The target is Prp, a ribosomal processing cysteine protease from an unclassified Clostridium. The site is a mostly helical surface, where small and hydrophobic side chains form a broad patch with charged residues around its rim.

Target sequence: MTTVHIGACAVELKGHADAPRNEQDHDLVCAAISALTCTLAEVVRRAYVAGALLCEPQIKISPGNVCICCAPMANESTVLAAFTFFRCGMEILAESYPGHIQIS

The starting design is a 91-residue minibinder: FSLEDLEMIFKILLKPLIRVFKDDDDLRKILEEVEKRLEKTKDKKDLFDLVKKVLKKASEEIKKTDDGTGKALLTVFYIQFEVILKILIEM

Predicted complex (target, then binder):
Amino acid sequence: MTTVHIGACAVELKGHADAPRNEQDHDLVCAAISALTCTLAEVVRRAYVAGALLCEPQIKISPGNVCICCAPMANESTVLAAFTFFRCGMEILAESYPGHIQIS
Amino acid sequence: FSLEDLEMIFKILLKPLIRVFKDDDDLRKILEEVEKRLEKTKDKKDLFDLVKKVLKKASEEIKKTDDGTGKALLTVFYIQFEVILKILIEM
Repeated sequence: MTTVHIGACAVELKGHADAPRNEQDHDLVCAAISALTCTLAEVVRRAYVAGALLCEPQIKISPGNVCICCAPMANESTVLAAFTFFRCGMEILAESYPGHIQIS
Repeated sequence: FSLEDLEMIFKILLKPLIRVFKDDDDLRKILEEVEKRLEKTKDKKDLFDLVKKVLKKASEEIKKTDDGTGKALLTVFYIQFEVILKILIEM
């Protein structure tokens, strides 16, 4: 079970989806979650480099523990779009894999 | 990851993209074409080439778009495909 908290500028993800694995012991749901988190982290990193954040973002990504938090400037829309996209992706995954993902 | 695994991951990631961009006719059509081509891929090289084509087209649309919200969404779209490409290269 993966638990996910998604705010406007903050994501916290705990645990593992424990979805059925393929023949090579790959957890495809965890791989998709990792791709979504990597995209969010990259958008946040680029925004920081571009001077679009008020302070240094928190980006912590480890097995079963993700925290991505930032403070975008008032006119920054790409970071907010990325958090919205992340929520949409997680909602679709939760619909597709009931009992593996909990969103709050 | 096998080709079937990569196609499944790609299909999972396409769903939120299609939902988010449903009201952008140009991007929706690109995403629908990608979804159709994904069904026809026969090896990892085909999938790699598909992702490269998407990145090129997304880059062109970003340059054309003056709308700030549209540009923001296109940027997220582009970075998502860069992440997908990175996953493909590491395999």

Every structure here, and every gain, loss or tie, comes from computation rather than measurement.

The binder's helix 1 runs from target L28 and A31 across to target F85, C88 and I92. Its helix 4 covers target A35 to R46 and S77 to F85. Each trial mutates the running best, which at first is the starting design.

Trial 1, I79F, is predicted to impair binding. The isoleucine on helix 4 lies against target T39, E42, V43 and R46, and with phenylalanine there the binder has no reliable placement. The ring may be too bulky for this spot.

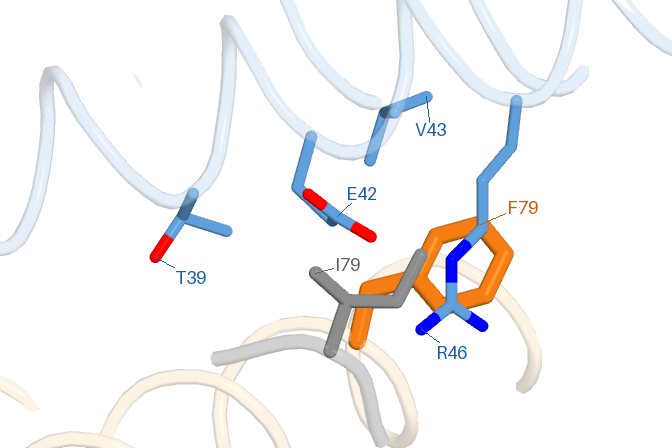
I79F beside target T39, E42, V43 and R46, with the old side chain in gray, the new one in orange and target residues in blue. Dashes in these pictures mark polar contacts in a single prediction; the text follows the consensus of the predictions, so the two can differ.

Trial 2 makes L13F, and predicted binding is essentially unchanged. This helix 1 side chain keeps target A35 and trades L36 for A32, apparently an even exchange of hydrophobic contacts. The leucine stays.

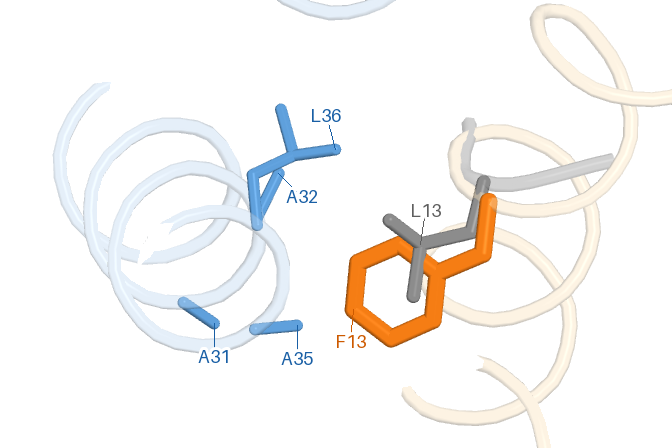
L13F with target A31, A32, A35 and L36.

In trial 3, I79D is expected to hurt. No dependable complex emerges. Aspartate would remove the nonpolar surface facing target V43 and put a negative charge near target E42, which may outweigh any attraction to R46.

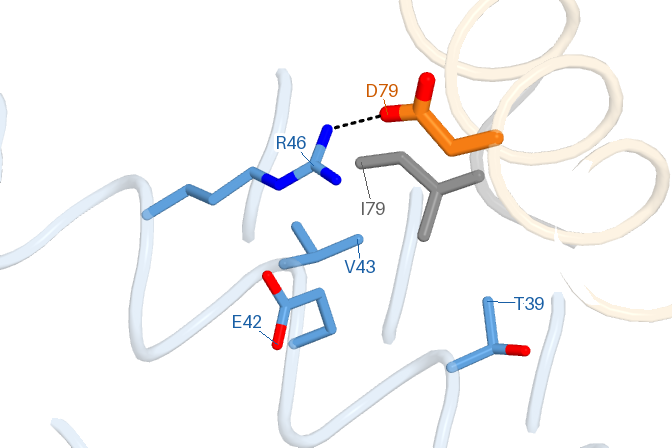
I79D with target T39, E42, V43 and R46.

Trial 4, I79T, is predicted to improve binding. Threonine still touches target T39, E42 and V43, though it no longer reaches R46. Small, uncharged and branched like isoleucine, it may suit this partly polar patch by offering both a methyl and a hydroxyl. This design becomes the running best.

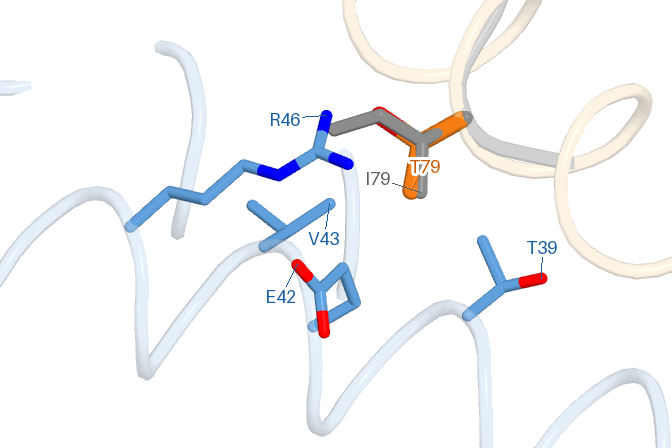
I79T with target T39, E42, V43 and R46.

Trial 5 combines D5N+E82D, and predicted binding is reduced. Binder position 5 still rests on target L28, and position 82 keeps its salt bridge to target R46. However, binder K86 now sits close to that arginine. Repulsion between them could explain the loss, though neither mutation can be singled out.

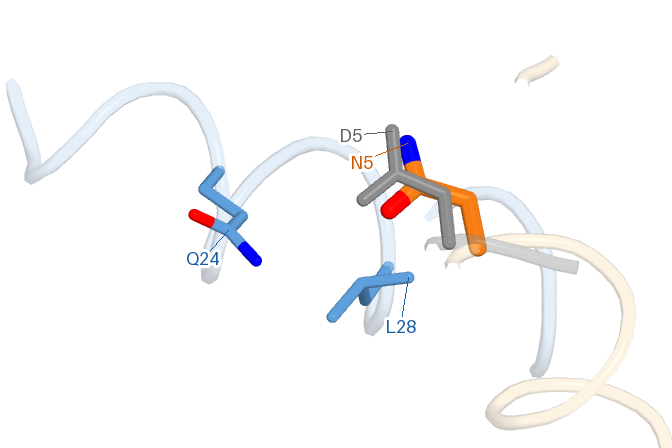
D5N with target Q24 and L28.

In trial 6, V20E is predicted to be very harmful. The valine only grazes target F85 in the running best, yet glutamate leaves the binding arrangement uncertain. Burying a charge beside that aromatic ring is probably costly.

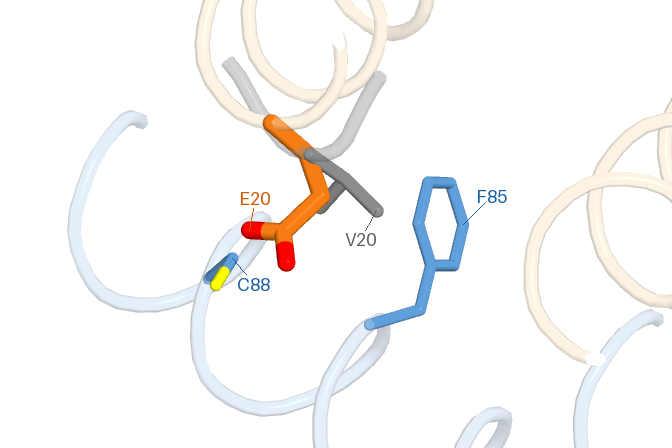
V20E with target F85 and C88.

Trial 7, V83N, is expected to hurt badly. The valine on helix 4 nestles against target A35, C38 and T39, whereas the asparagine variant has no convincing fit. A polar amide likely gives up water here without finding good hydrogen-bond partners.

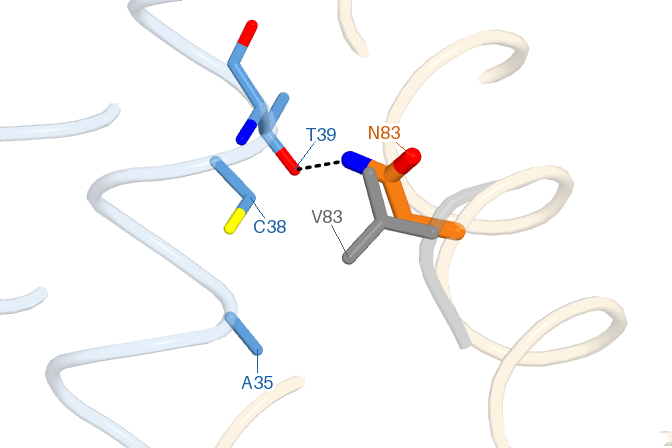
V83N with target A35, C38 and T39.

With P16I+K36R in trial 8, predicted binding is sharply reduced. Binder P16 sits against target F85, C88, G89 and I92, while binder K36, on helix 2, has no consistent contact with the target. The double mutant cannot be placed reliably, so the contacts do not reveal which change matters.

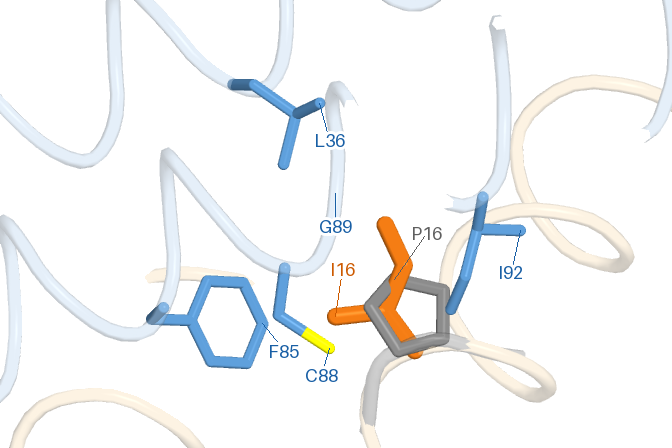
P16I with target L36, F85, C88, G89 and I92.

Trial 9, P16D+A72E, is predicted to impair binding severely. One new acid would face the hydrophobic patch around target F85 and I92, and the other replaces an alanine tucked against target S77 and T78. Either could plausibly account for the lack of a well-defined complex.

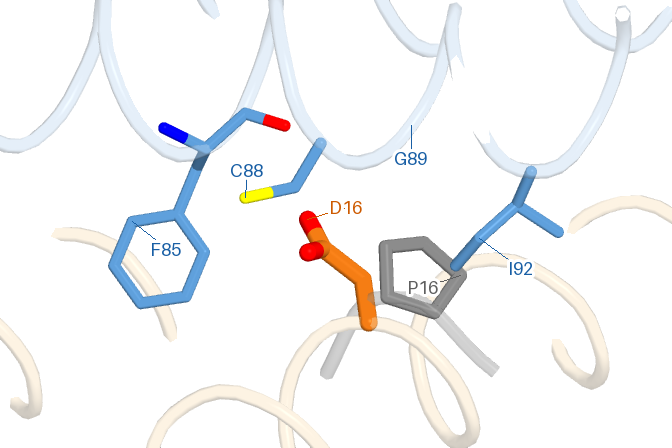
P16D with target F85, C88, G89 and I92.

In trial 10, A72K+V76I is expected to hurt a great deal. Binder A72 meets target S77 and T78, and binder V76 meets target A81, A82 and F85. With both enlarged, the binder finds no settled position, perhaps because helix 4 lies too close to the target to take more bulk.

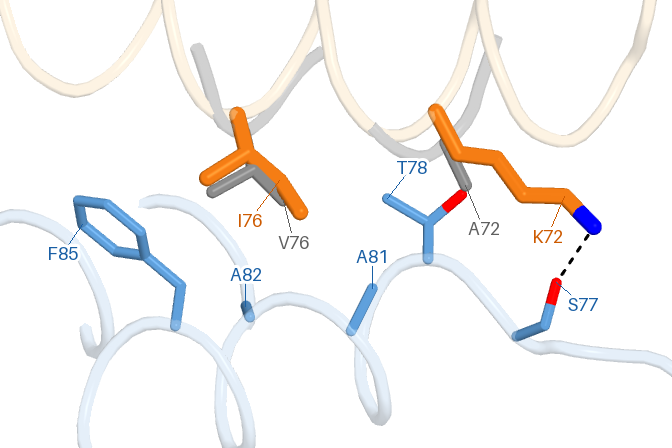
A72K+V76I with target S77, T78, A81, A82 and F85.

Trial 11 makes I12V+P16V, and predicted binding is greatly reduced. Binder I12 reaches target L93 and Y97, which a shorter valine might miss, and replacing the proline alters the surface facing target C88 and G89. Without a trustworthy structure, the cause stays open.

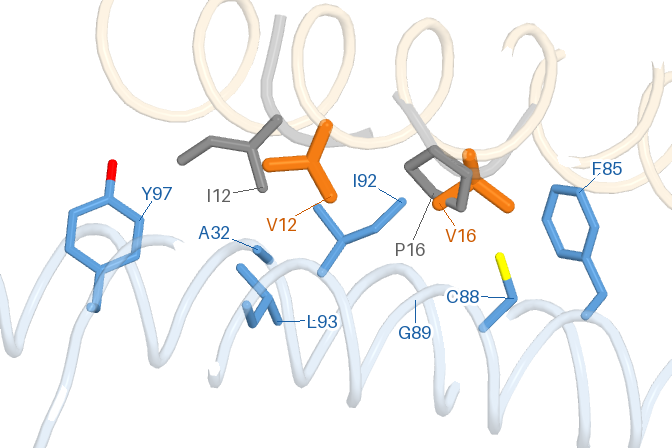
I12V+P16V with target A32, F85, C88, G89, I92, L93 and Y97.

Trial 12, A72V, is predicted to be very harmful. Adding just two methyl groups opposite target S77 and T78 is enough to lose a credible bound arrangement. This suggests a tight space, consistent with the paired mutations that put glutamate or lysine here.

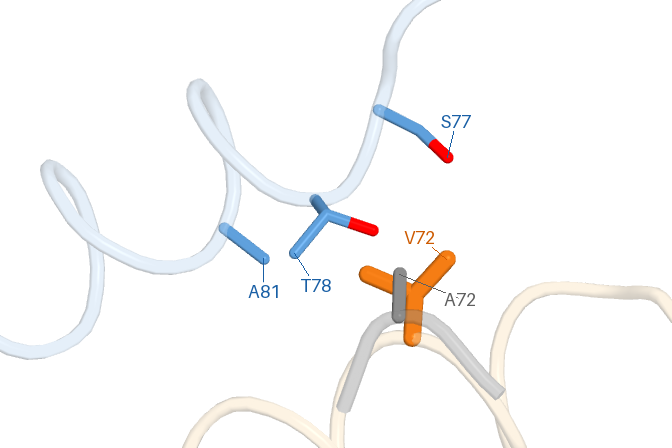
A72V with target S77, T78 and A81.

In trial 13, F1L+E82S is predicted to impair binding strongly. Binder F1, in the N-terminal loop, touches target A31, and binder E82 pairs with target R46. Serine cannot form that salt bridge, but the ring is removed too, and the resulting complex is too uncertain to assign blame.

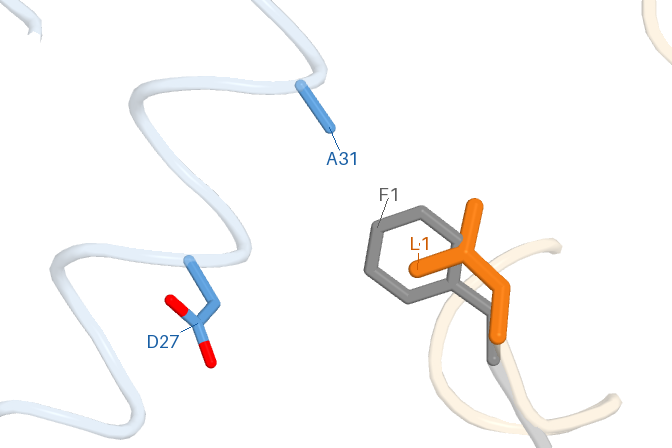
F1L with target D27 and A31.

Trial 14, D5E+L73N, is expected to help. The longer glutamate keeps target L28 and adds a hydrogen bond to target Q24. Binder position 73 only brushes target A81 before and after, while binder I87 loses touch with target A35. The new hydrogen bond is a possible reason for the gain, but the mutations are not tested separately. Both are carried forward.

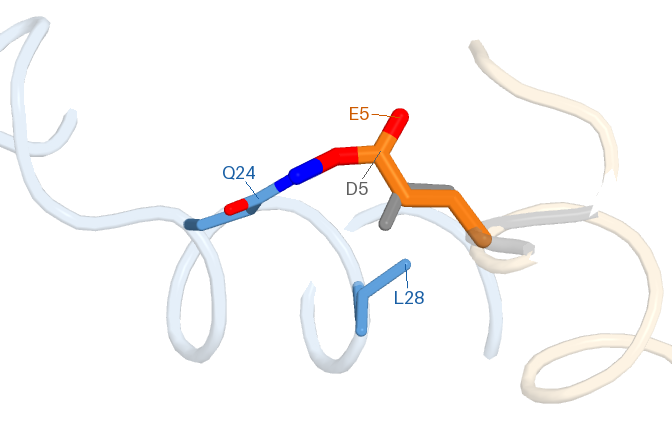
D5E with target Q24 and L28.

Trial 15 makes M8F, and predicted binding is improved. Both side chains lie against target L28, so no new partner explains the result. A rigid ring may simply cover that leucine better than flexible methionine does. M8F joins the running best.

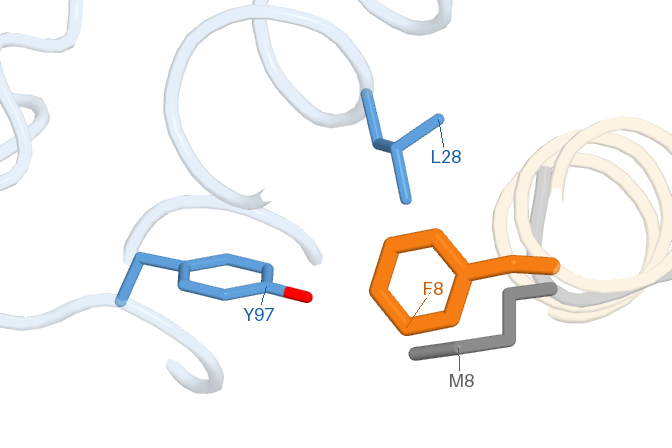
M8F with target L28 and Y97.

In trial 16, V83L is expected to hurt severely. Leucine keeps target C38 and T39 but loses A35. Helix 1 contacts shift too: binder E4 and F8 gain partners, while binder F1, I12 and L13 lose target L28, A32 and A35, respectively. Taken with V83N, this suggests that the position needs valine's compact shape as well as its hydrophobicity.

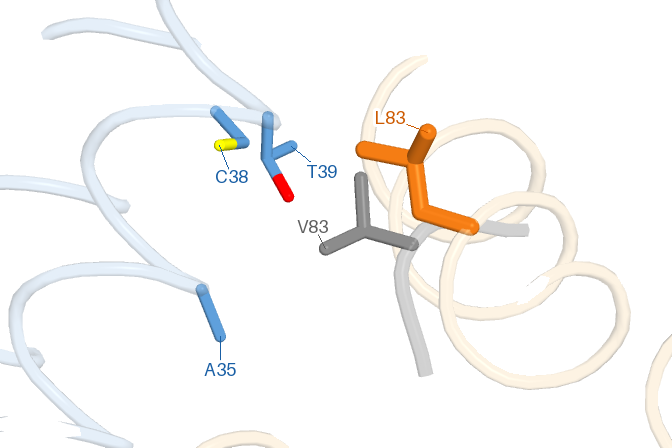
V83L with target A35, C38 and T39.

Trial 17, P16I alone, is predicted to be helpful. Isoleucine meets the same target residues as proline: F85, C88, G89 and I92. Elsewhere, binder E4 gains target L28 and a hydrogen bond to Q24, and binder E5 reaches target A31, while binder F1, I12 and L13 give up contacts. Isoleucine may fill the patch better or allow a more regular helix, and it is kept. The contrast with trial 8 could reflect either K36R or the mutations adopted since.

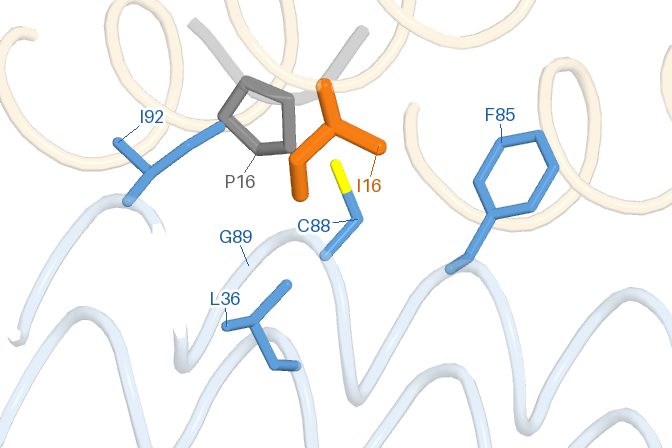
P16I with target L36, F85, C88, G89 and I92.

With L13F+I16L in trial 18, predicted binding is improved. Binder L13 now only skims target L36, whereas phenylalanine rests on both A35 and L36. Binder L16 retains target F85, C88 and G89 but lets go of I92, and binder I9 loses target A32. Since L13F was neutral in trial 2, the gain may come from I16L, the pairing or the changed surroundings. Both mutations enter the running best.

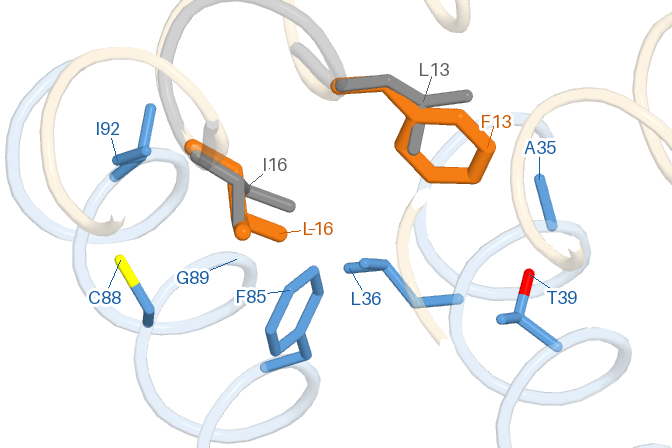
L13F+I16L with target A35, L36, T39, F85, C88, G89 and I92.

Trial 19, E5K, is predicted to be harmless, with no clear benefit. Lysine removes a like-charge encounter with target D27 and lies against it instead, keeping target A31 but losing L28. These effects may cancel, and the glutamate stays.

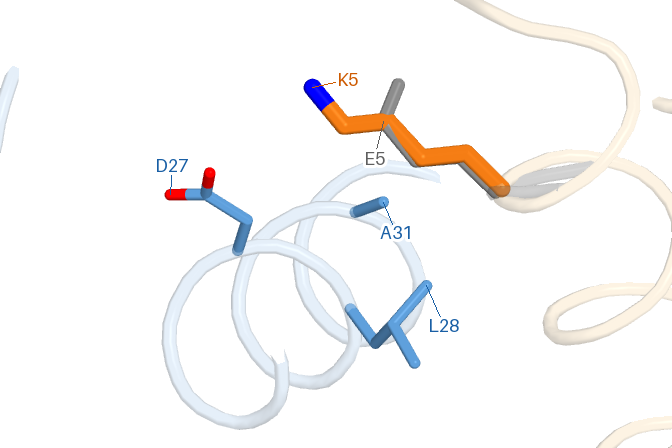
E5K with target D27, L28 and A31.

The best design overall comes from trial 18 and carries D5E+M8F+L13F+P16L+L73N+I79T. Its predicted binding is greatly improved over the start, and its interface is modelled with confidence.

Final sequence: FSLEELEFIFKIFLKLLIRVFKDDDDLRKILEEVEKRLEKTKDKKDLFDLVKKVLKKASEEIKKTDDGTGKANLTVFYTQFEVILKILIEM

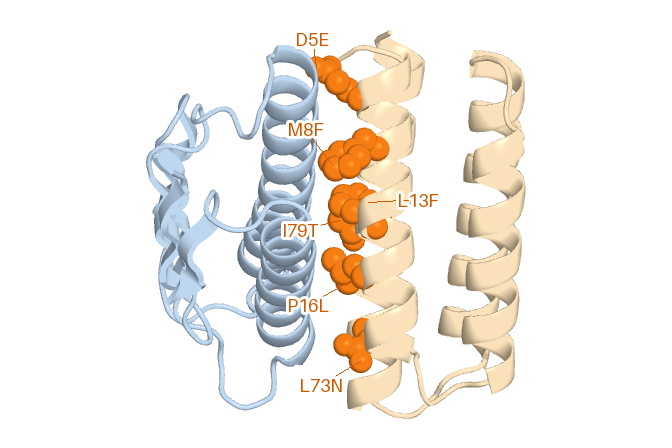
The whole final complex, with the target in pale blue, the binder in pale orange and side chains that differ from the start as orange spheres.

Against this target, the predictions favor generous hydrophobic side chains on helix 1. Binder F8 covers target L28, A32, L93 and Y97, binder F13 lies on target A35 and L36, and binder L16 faces target F85, C88 and G89. Binder I9, I12, L17 and V20 complete that face.

On helix 4, they favor compact residues: alanine at 72 against target S77 and T78, threonine at 79 against target T39, E42 and V43, and valine at 83 against target C38 and T39. Binder V76 and Q80 also meet target F85. Salt bridges from binder R19 to target E95 and from binder E82 to target R46 persist at the rim, though neither is tested alone.

The changes to avoid are extra bulk at binder positions 72, 79 and 83, a negative charge at 20 or 79, and a polar amide at 83.